# Designing an antibody against a plasmid maintenance system killer protein

The surface this binder covers is made mainly of two helical stretches, their adjoining loops and the target's N-terminal segment. The target is the plasmid maintenance system killer protein from Sphingomonadales, and the binder is an antibody Fv. All structures and outcomes here are computed predictions, untested by experiment.

Target sequence: MQQPVEIASLRHKGLERLYKRNHPSKLDARTIDKLRKQFFFLDAMDHSDELRTLALGKAHRLSDSRWSLHVIANYRMTFDVNDVTRTITILDLEDYH

Starting design: VH: EVKLHQSGAELVNPGASVKISCKAPGYPFTNYSMEWVKQRPGHGLEWIGEINIKSGNTNYNEKFKDKATFTADTSSNTAYMQLSSLTSDDSAVYYCAKLKGGYWGQGTTVTVSS VL: DIELTQSPSSMYASLGERVTITCKASQDISRRLNWFQQKPGKSPKTLIYHALFLLDGVPSRFSGSGSGQDYSLIISSLEFEDMGIYYCLQTRNYPRTFGGGTKLELK

Modelled complex:
Amino acid sequence: MQQPVEIASLRHKGLERLYKRNHPSKLDARTIDKLRKQFFFLDAMDHSDELRTLALGKAHRLSDSRWSLHVIANYRMTFDVNDVTRTITILDLEDYH
Amino acid sequence: EVKLHQSGAELVNPGASVKISCKAPGYPFTNYSMEWVKQRPGHGLEWIGEINIKSGNTNYNEKFKDKATFTADTSSNTAYMQLSSLTSDDSAVYYCAKLKGGYWGQGTTVTVSS
Amino acid sequence: DIELTQSPSSMYASLGERVTITCKASQDISRRLNWFQQKPGKSPKTLIYHALFLLDGVPSRFSGSGSGQDYSLIISSLEFEDMGIYYCLQTRNYPRTFGGGTKLELK
């Protein structure tokens, strides 16, 4: 049985605290609700191809395994998807001015 | 608002079979898994198993592998569950669901007459 | 199979009261736990995903907490429409398993 893709690790400490403990400290308060929804979507998807059909997002493929999701304003969340191991690694929350 | 749609209630004789359908709208249901759940008063909720609507691959709870049979129609995005050799213990409300995503059908009541 | 034990099995509470419902798993489920509500004659409605996160359209008075084996659903200020039965569900392992439910009634 093929398991859905899941978030396995987070390299960003603020996102890690939010994801693992629901503690939003040191994150821009405006991003929190959207980030929670994006975590939900990433943990619920079956394959990275679902990112292309996501009605919610402006997902952009950055490389073979790397994607970005628009959060709010100039914020982007970047992550890698490994479809073989069925895992996501959250890399960063970037603010592009 | 967006829901899984199940077929209507069934009143059936002991020993018979019944087939329940569950149609997913095309969006937002981009994955192909469909799960089935049994609910009876006093027995709580029980996971029956799942089918991948696209591949046809099935995964049954061992408790139900001789009771339930899953099929699917990929073109209509519809999953089916057949319950066989019905007894009074099979009288319940049956749900289709995408449990990891938090989606539920409206339920199908099956009543096995004595 | 992973057993989920909910507490309490039933309770009465007053409007505006803070309500806490717990779910204990027989092993670590890594927050793969959903909370849903079911009203009489209605289909389930999922409230909390992955132990901590509210689904869209769920009032902010609902929250979830926990990790490992121990999880809680919290209603910060009970409202009339919150009456019903609350269930936990683990999605860590097959078979998927459910808590026994908590019936919440208005006092």

Residues are numbered sequentially along each chain, without an antibody numbering scheme. Each mutant is made from the template, the best design so far, and compared with it. Its edits carry forward only if it becomes the new template.

1. The starting design has no reliable placement on the target, so light-chain Phe53 in CDR-L2 has no assignable partners. What does light-chain F53L do? The mutant ranks worse. Its placement is also uncertain, so contacts cannot explain the preference for the aromatic ring.

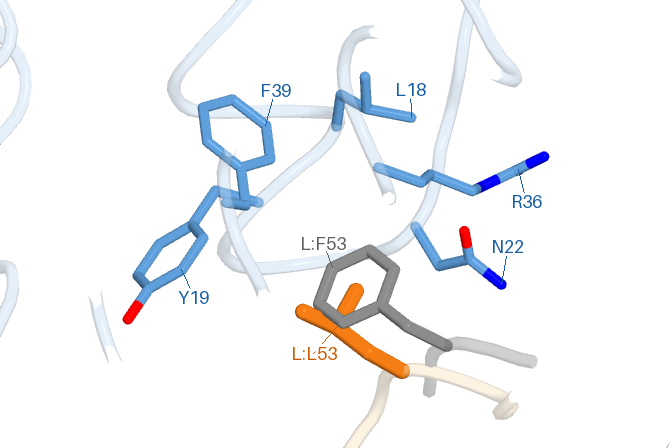
Light-chain F53L, with the old side chain in gray, the new one in orange, and target Leu18, Tyr19, Asn22, Arg36 and Phe39 in blue. Each close-up shows one of several predicted models, with close polar atoms joined by dashes; the text follows the consensus of the predictions, so the two can differ.

2. Light-chain Arg96 in CDR-L3 likewise has no defined contacts. Does light-chain R96K, which keeps the positive charge, make a difference? The ranking stays about the same. The model still cannot settle where the antibody sits.

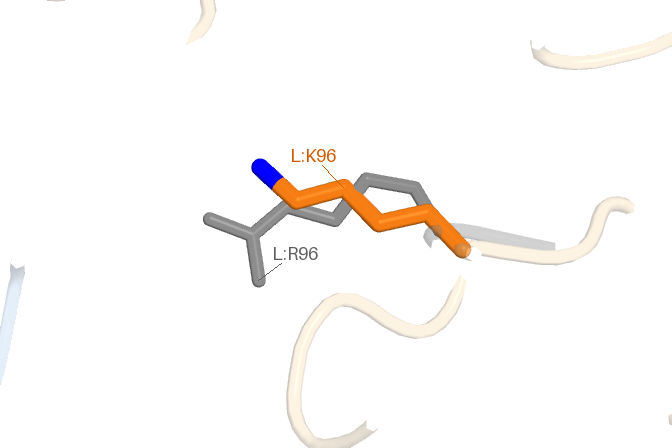
Light-chain R96K, with the old binder laid onto the new pose and no target residue near enough to draw.

3. What follows from light-chain R32Y, which replaces a CDR-L1 arginine of unknown contacts with an aromatic residue? The edit is expected to enhance affinity, and this mutant becomes the template. The antibody now takes a defined position, with light-chain Tyr32 against target Glu6. A fairly rigid ring probably offers a better packing surface here than a flexible arginine.

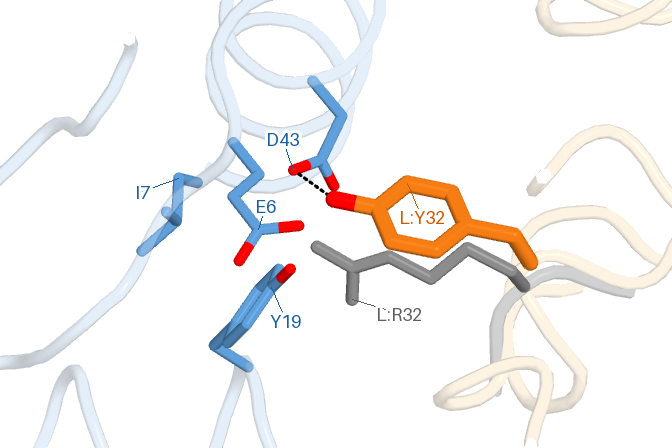
Light-chain R32Y beside target Glu6, Ile7, Tyr19 and Asp43.

4. Light-chain Arg92 in CDR-L3 forms a salt bridge with target Glu6. How does light-chain R92N fare? By the model, it is far less likely to bind. The complex no longer has a dependable arrangement. Asparagine is short and neutral, so the likely cause is the loss of a charge pair that anchors the light chain.

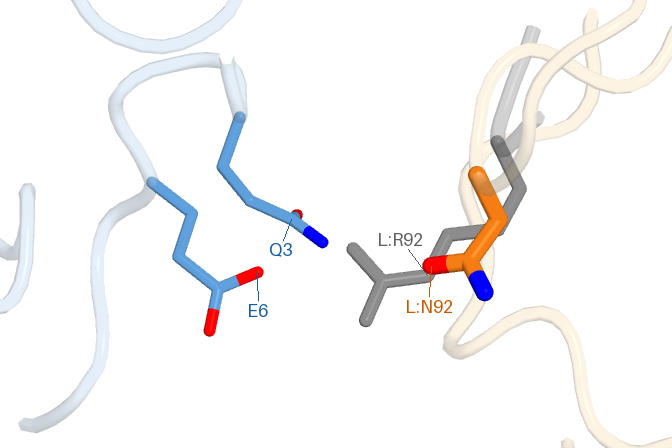
Light-chain R92N with target Gln3 and Glu6.

5. Heavy-chain Pro28 in CDR-H1 makes no consistent contact with the target. What is the effect of heavy-chain P28V? Predicted affinity is essentially unchanged. The valine finds no regular partner either. Elsewhere, light-chain Tyr49 gains a hydrogen bond to the backbone of target Phe40 and light-chain Tyr94 meets target Gln2, with no evident benefit.

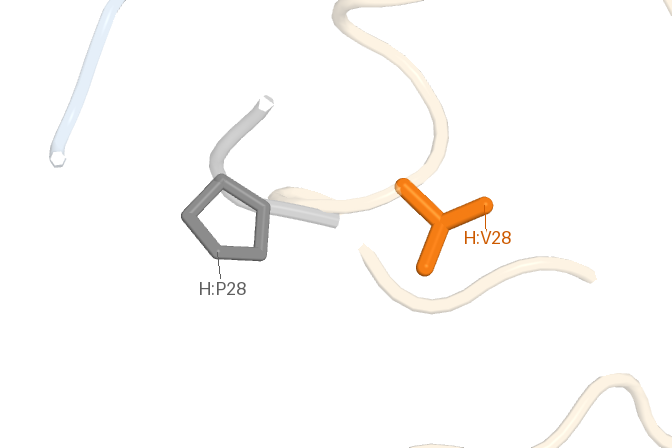
Heavy-chain P28V, with the old binder superimposed on the new pose and no target residue within drawing range.

6. Light-chain Arg31 in CDR-L1 only grazes target Tyr19 and Lys20. Where does light-chain R31N rank? It ranks better and becomes the template. Light-chain Asn31 just brushes target Lys20, so added contact does not account for the gain. Removing a positive charge near that lysine may relieve repulsion.

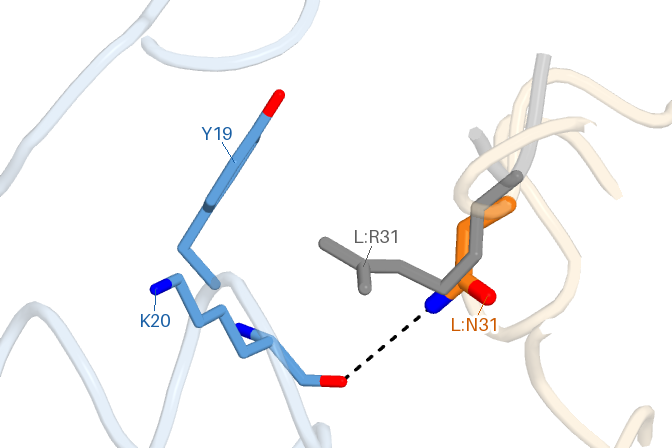
Light-chain R31N near target Tyr19 and Lys20.

7. Heavy-chain Ser33 in CDR-H1 hydrogen-bonds to target Asp46. What happens when heavy-chain S33T adds a methyl group? The mutant is about as likely to bind, by the model. Threonine keeps the bond and adds a backbone hydrogen bond to the same aspartate, against which heavy-chain Asn31 now also rests. Either small hydroxyl residue seems to serve.

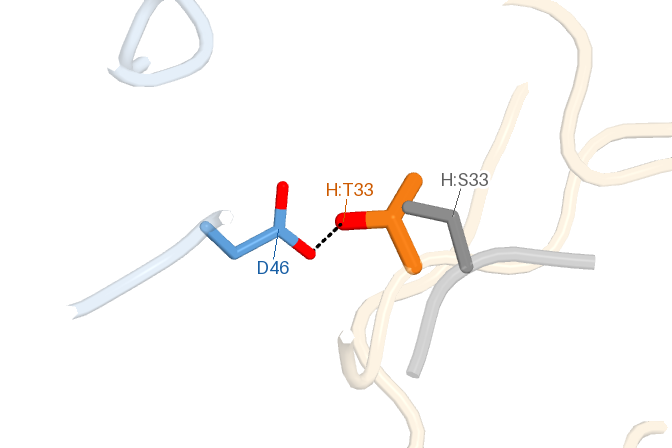
Heavy-chain S33T beside target Asp46.

8. Heavy-chain Pro28 still has no lasting partner in the template. How does heavy-chain P28L compare? This edit is expected to reduce affinity. Leucine makes no consistent contact, although heavy-chain Tyr32 gains packing against target Ala44. The contacts do not explain why valine is tolerated here and leucine carries a cost.

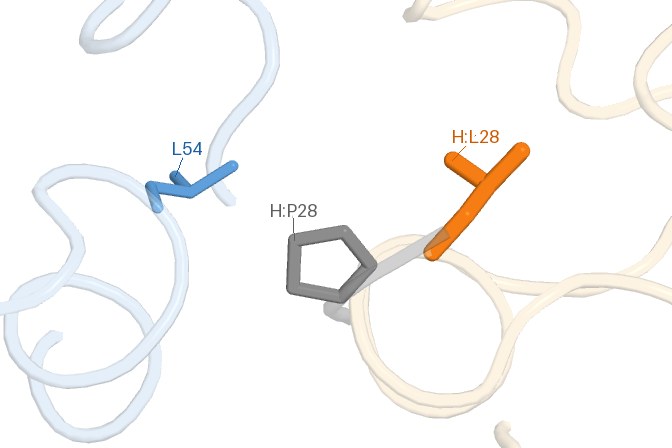
Heavy-chain P28L with target Leu54.

9. What comes of heavy-chain N31T + S33T + G101L + light-chain Y49L? In the template, heavy-chain Asn31 in CDR-H1 skims target Ala44, Asp46 and Glu50, heavy-chain Ser33 bonds to target Asp46, and heavy-chain Gly101 in CDR-H3 scarcely reaches target Phe40. Light-chain Tyr49, in the framework, lies against target Phe40 and hydrogen-bonds to the backbone of target Arg36. The combination ranks better, and all four edits enter the template. Heavy-chain Thr31 now packs against target Phe41, Ala44 and Met45, and heavy-chain Leu101 against target Phe40 and Ala44. Light-chain Leu49 stays on target Phe40, while heavy-chain Thr33 only brushes target Asp46. Elsewhere, heavy-chain Tyr32 gains a backbone hydrogen bond to target Glu50, and light-chain Tyr32 and Phe53 gain packing with target Asp43 and Phe40, respectively. Fuller burial of the helix's hydrophobic face is a plausible reason, but no single edit can take the credit.

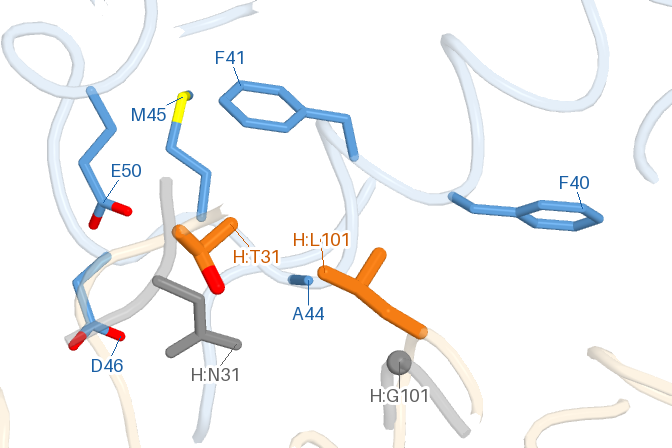
Heavy-chain N31T + G101L with target Phe40, Phe41, Ala44, Met45, Asp46 and Glu50.

10. Heavy-chain Thr30 in CDR-H1 has glancing contact with target Phe41 and Thr53. Does heavy-chain T30S alter the ranking? It leaves it about level. Serine lightly touches target Phe41 and Leu54, which suggests that the methyl group matters little at this peripheral position.

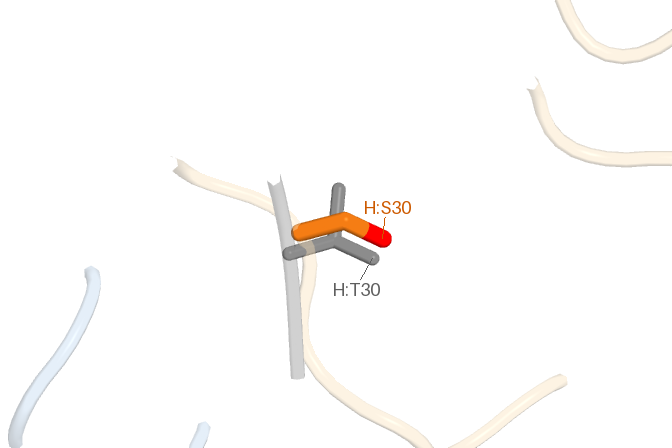
Heavy-chain T30S, with no target residue close enough to show.

11. Light-chain His50 in CDR-L2 both packs against target Tyr19 and hydrogen-bonds to it. What does light-chain H50I bring? A large reduction in affinity is expected. Isoleucine contacts target Phe40 instead, and heavy-chain Tyr32 loses its backbone bond to target Glu50. Histidine's flat, polar ring apparently suits the tyrosine in a way that a branched hydrocarbon cannot reproduce.

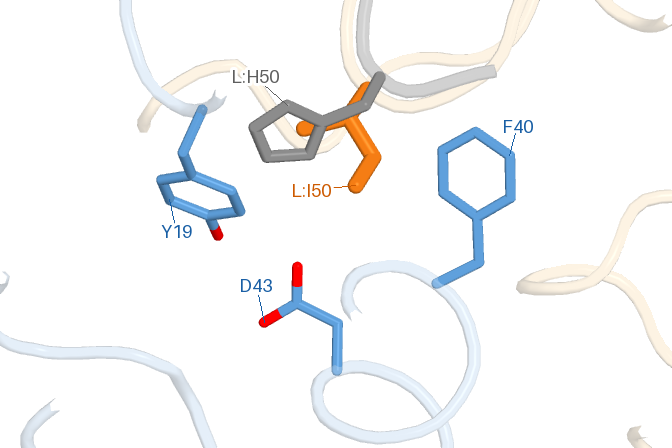
Light-chain H50I among target Tyr19, Phe40 and Asp43.

12. Light-chain Tyr94 in CDR-L3 lies along target Met1, Gln2, Gln3 and Pro4. How does light-chain Y94L perform? It ranks about even with the template. Leucine covers target Met1 and Pro4 and makes a backbone hydrogen bond to target Gln3, which light-chain Asn93 now also contacts. An aromatic ring appears dispensable here.

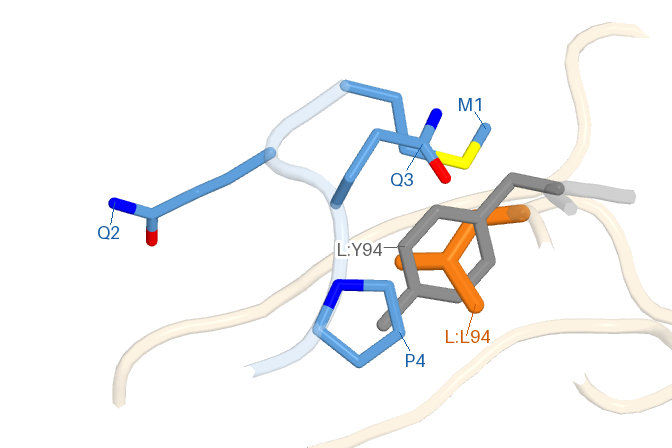
Light-chain Y94L alongside target Met1, Gln2, Gln3 and Pro4.

13. Heavy-chain Lys54 in CDR-H2 holds no persistent contact with the target. What is the result of heavy-chain K54Q? The mutant ranks far worse. The model can no longer place the antibody reliably, and direct contacts do not explain why. Longer-range attraction to acidic target residues is one possibility.

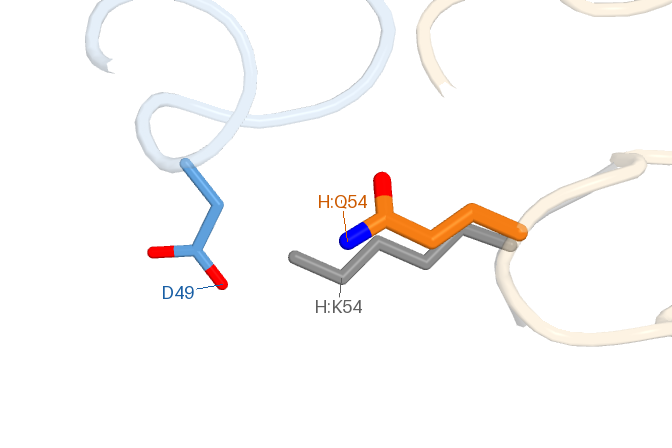
Heavy-chain K54Q with target Asp49.

14. Light-chain Tyr94 still rests on the target's N-terminal segment, from Met1 to Pro4. What if light-chain Y94W enlarges the ring? The model makes binding much less likely. Tryptophan keeps those partners and also reaches target Asp46 and His47. Since leucine is tolerated, the extra bulk may strain the fit even as it touches more of the target.

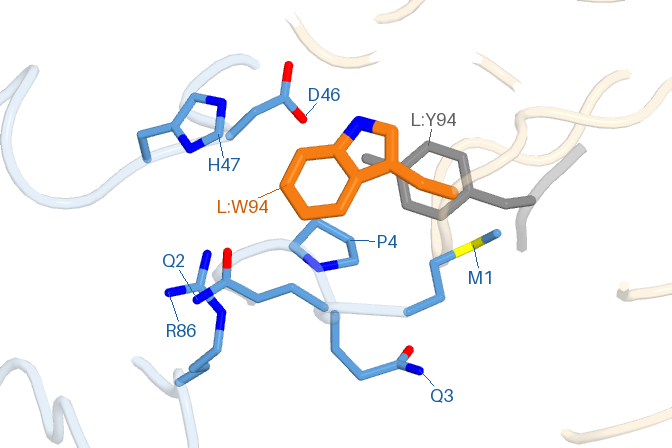
Light-chain Y94W with target Met1 through Pro4, Asp46, His47 and Arg86.

15. How does heavy-chain K100L + light-chain D56Y + R92H + Y94V turn out? Heavy-chain Lys100 in CDR-H3 hydrogen-bonds to the backbones of target Val5 and Asp43 and lies against target Ala44. Light-chain Asp56 in CDR-L2 and light-chain Arg92 form salt bridges with target Lys37 and Glu6, respectively, and light-chain Tyr94 covers the target's N-terminus. Together the edits are expected to reduce affinity sharply. No trustworthy placement remains. Losing several polar anchors probably explains this, in line with light-chain R92N, though the individual effects cannot be separated.

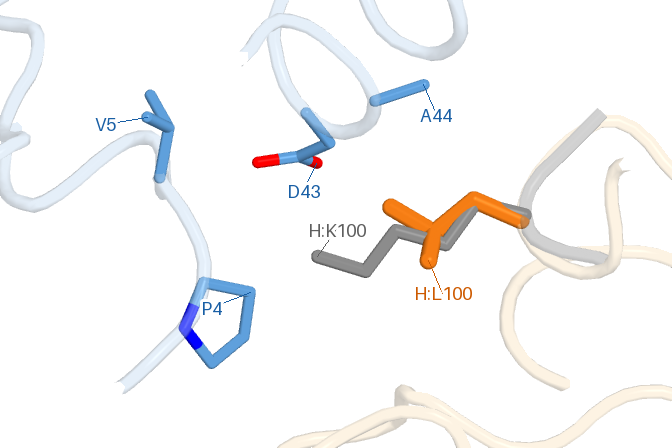
Heavy-chain K100L, with the mutant laid onto the earlier design's pose, near target Pro4, Val5, Asp43 and Ala44.

16. What is predicted for heavy-chain K54R + light-chain Y32N + L49I + F53I? Heavy-chain Lys54 has no regular partner, while light-chain Tyr32 packs against target Glu6 and Asp43 and hydrogen-bonds to target Tyr19 and Asp43. Light-chain Leu49 touches target Phe40, and light-chain Phe53 nestles among target Leu18, Tyr19, Asn22, Arg36 and Phe40. This mutant ranks worse. The antibody shifts, with heavy-chain Arg54 still unpaired. Light-chain Asn32 holds only target Asp43, light-chain Ile49 stays on target Phe40, and light-chain Ile53 meets target Lys37 and Phe40. Light-chain His50 gains contact with target Phe40 and Asp43, but heavy-chain Thr31 leaves target Phe41 and Ala44, and heavy-chain Tyr32 loses its bond to target Glu50. Removing the rings around target Tyr19 may let the antibody slide, though no edit is isolated.

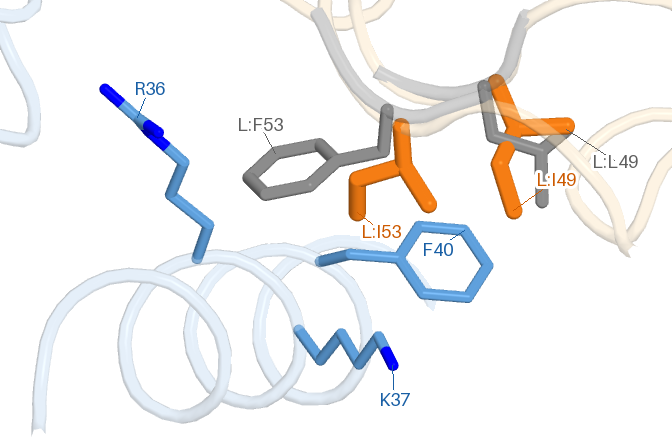
Light-chain F53I + L49I, with the old binder laid onto the new pose, beside target Arg36, Lys37 and Phe40.

17. Where does heavy-chain T31N + light-chain Y32K + L49Y + Y94T land? Heavy-chain Thr31 covers target Phe41, Ala44 and Met45, and light-chain Tyr32 links target Glu6, Tyr19 and Asp43. Light-chain Leu49 sits on target Phe40, and light-chain Tyr94 on the target's N-terminus. By the model, the mutant is less likely to bind. Light-chain Lys32 forms a salt bridge with target Asp43. Heavy-chain Asn31 and light-chain Tyr49 bond to the backbones of target Ala44 and Arg36, respectively, and the tyrosine keeps target Phe40 covered. Light-chain Thr94 has no stable partner. Heavy-chain Phe29 reaches target Phe41, but heavy-chain Tyr32 and Asn52 lose their bonds to target Glu50 and Asp46, and light-chain Phe53 leaves target Phe40. Taken together, the new polar contacts seem not to repay these losses.

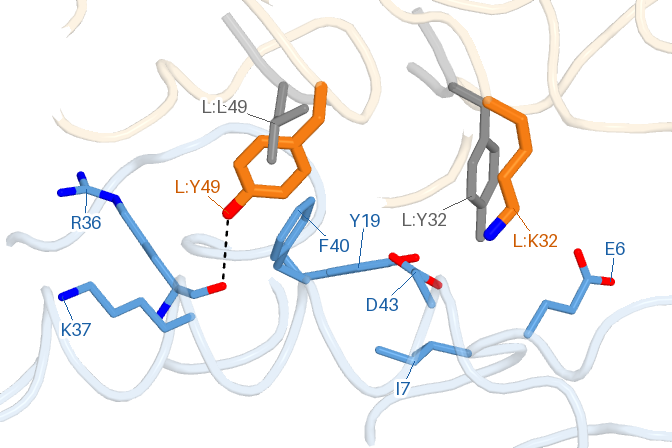
Light-chain Y32K + L49Y with target Glu6, Ile7, Tyr19, Arg36, Lys37, Phe40 and Asp43.

18. Light-chain Arg96 makes only faint contact with target Pro4. What does light-chain R96Q do? It is expected to enhance affinity, and the mutant becomes the template. Glutamine has no consistent partner, but light-chain Asn93 now packs against target Gln3 and light-chain Tyr94 makes a backbone hydrogen bond to it. Heavy-chain Asn59 loses touch with target Met1. Light-chain Y94L shows similar new contacts without improving, so the benefit may come from removing a positive charge that has no partner on the target. That would fit the neutral result of light-chain R96K, although on an earlier template.

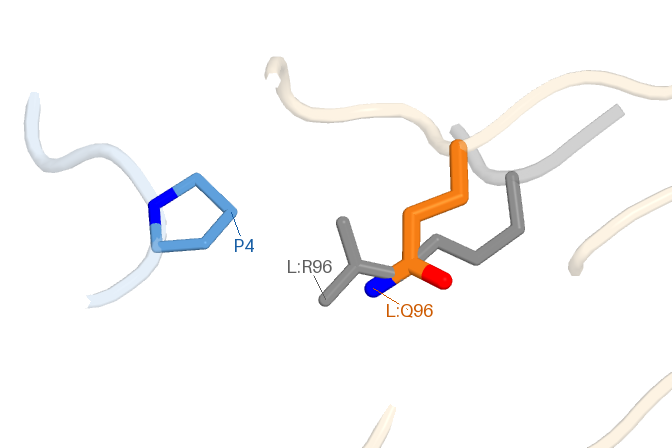
Light-chain R96Q near target Pro4.

The best design overall is mutant 18, which carries heavy-chain N31T + S33T + G101L and light-chain R31N + R32Y + Y49L + R96Q. It ranks far better than the start, and its interface is predicted with confidence.

Final design: VH: EVKLHQSGAELVNPGASVKISCKAPGYPFTTYTMEWVKQRPGHGLEWIGEINIKSGNTNYNEKFKDKATFTADTSSNTAYMQLSSLTSDDSAVYYCAKLKLGYWGQGTTVTVSS VL: DIELTQSPSSMYASLGERVTITCKASQDISNYLNWFQQKPGKSPKTLILHALFLLDGVPSRFSGSGSGQDYSLIISSLEFEDMGIYYCLQTRNYPQTFGGGTKLELK

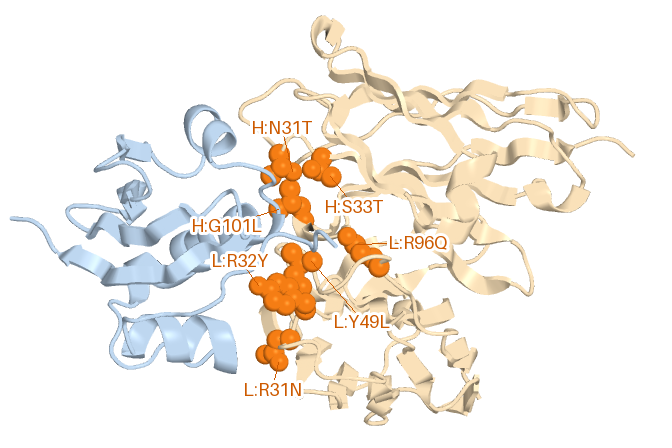
The whole final complex, with the target in pale blue, the binder in pale orange and the side chains that differ from the start as orange spheres.

The predictions favor a binder that covers target Phe40, Phe41 and Ala44 with nonpolar surface, supplied here by heavy-chain Thr31, heavy-chain Leu101 and light-chain Leu49, which are supported only as part of a group. Around target Tyr19 they favor rings: light-chain Tyr32 and His50 for both packing and hydrogen bonding, and light-chain Phe53 for broad packing. Along the target's N-terminus, light-chain position 94 accepts tyrosine or leucine.

Charge is favored where it has a partner. The clearest case is light-chain Arg92 with target Glu6. Light-chain Asp56 with target Lys37 and heavy-chain Lys100 with the target backbone also look worth keeping, though neither is tested alone. Neutral amides are preferred to arginine at light-chain positions 31 and 96.

The predictions argue against tryptophan at light-chain position 94, leucine at heavy-chain position 28, and aliphatic replacements for the rings around target Tyr19. They also warn against neutralizing light-chain Arg92 or heavy-chain Lys54, even though the latter shows no lasting contact with the target.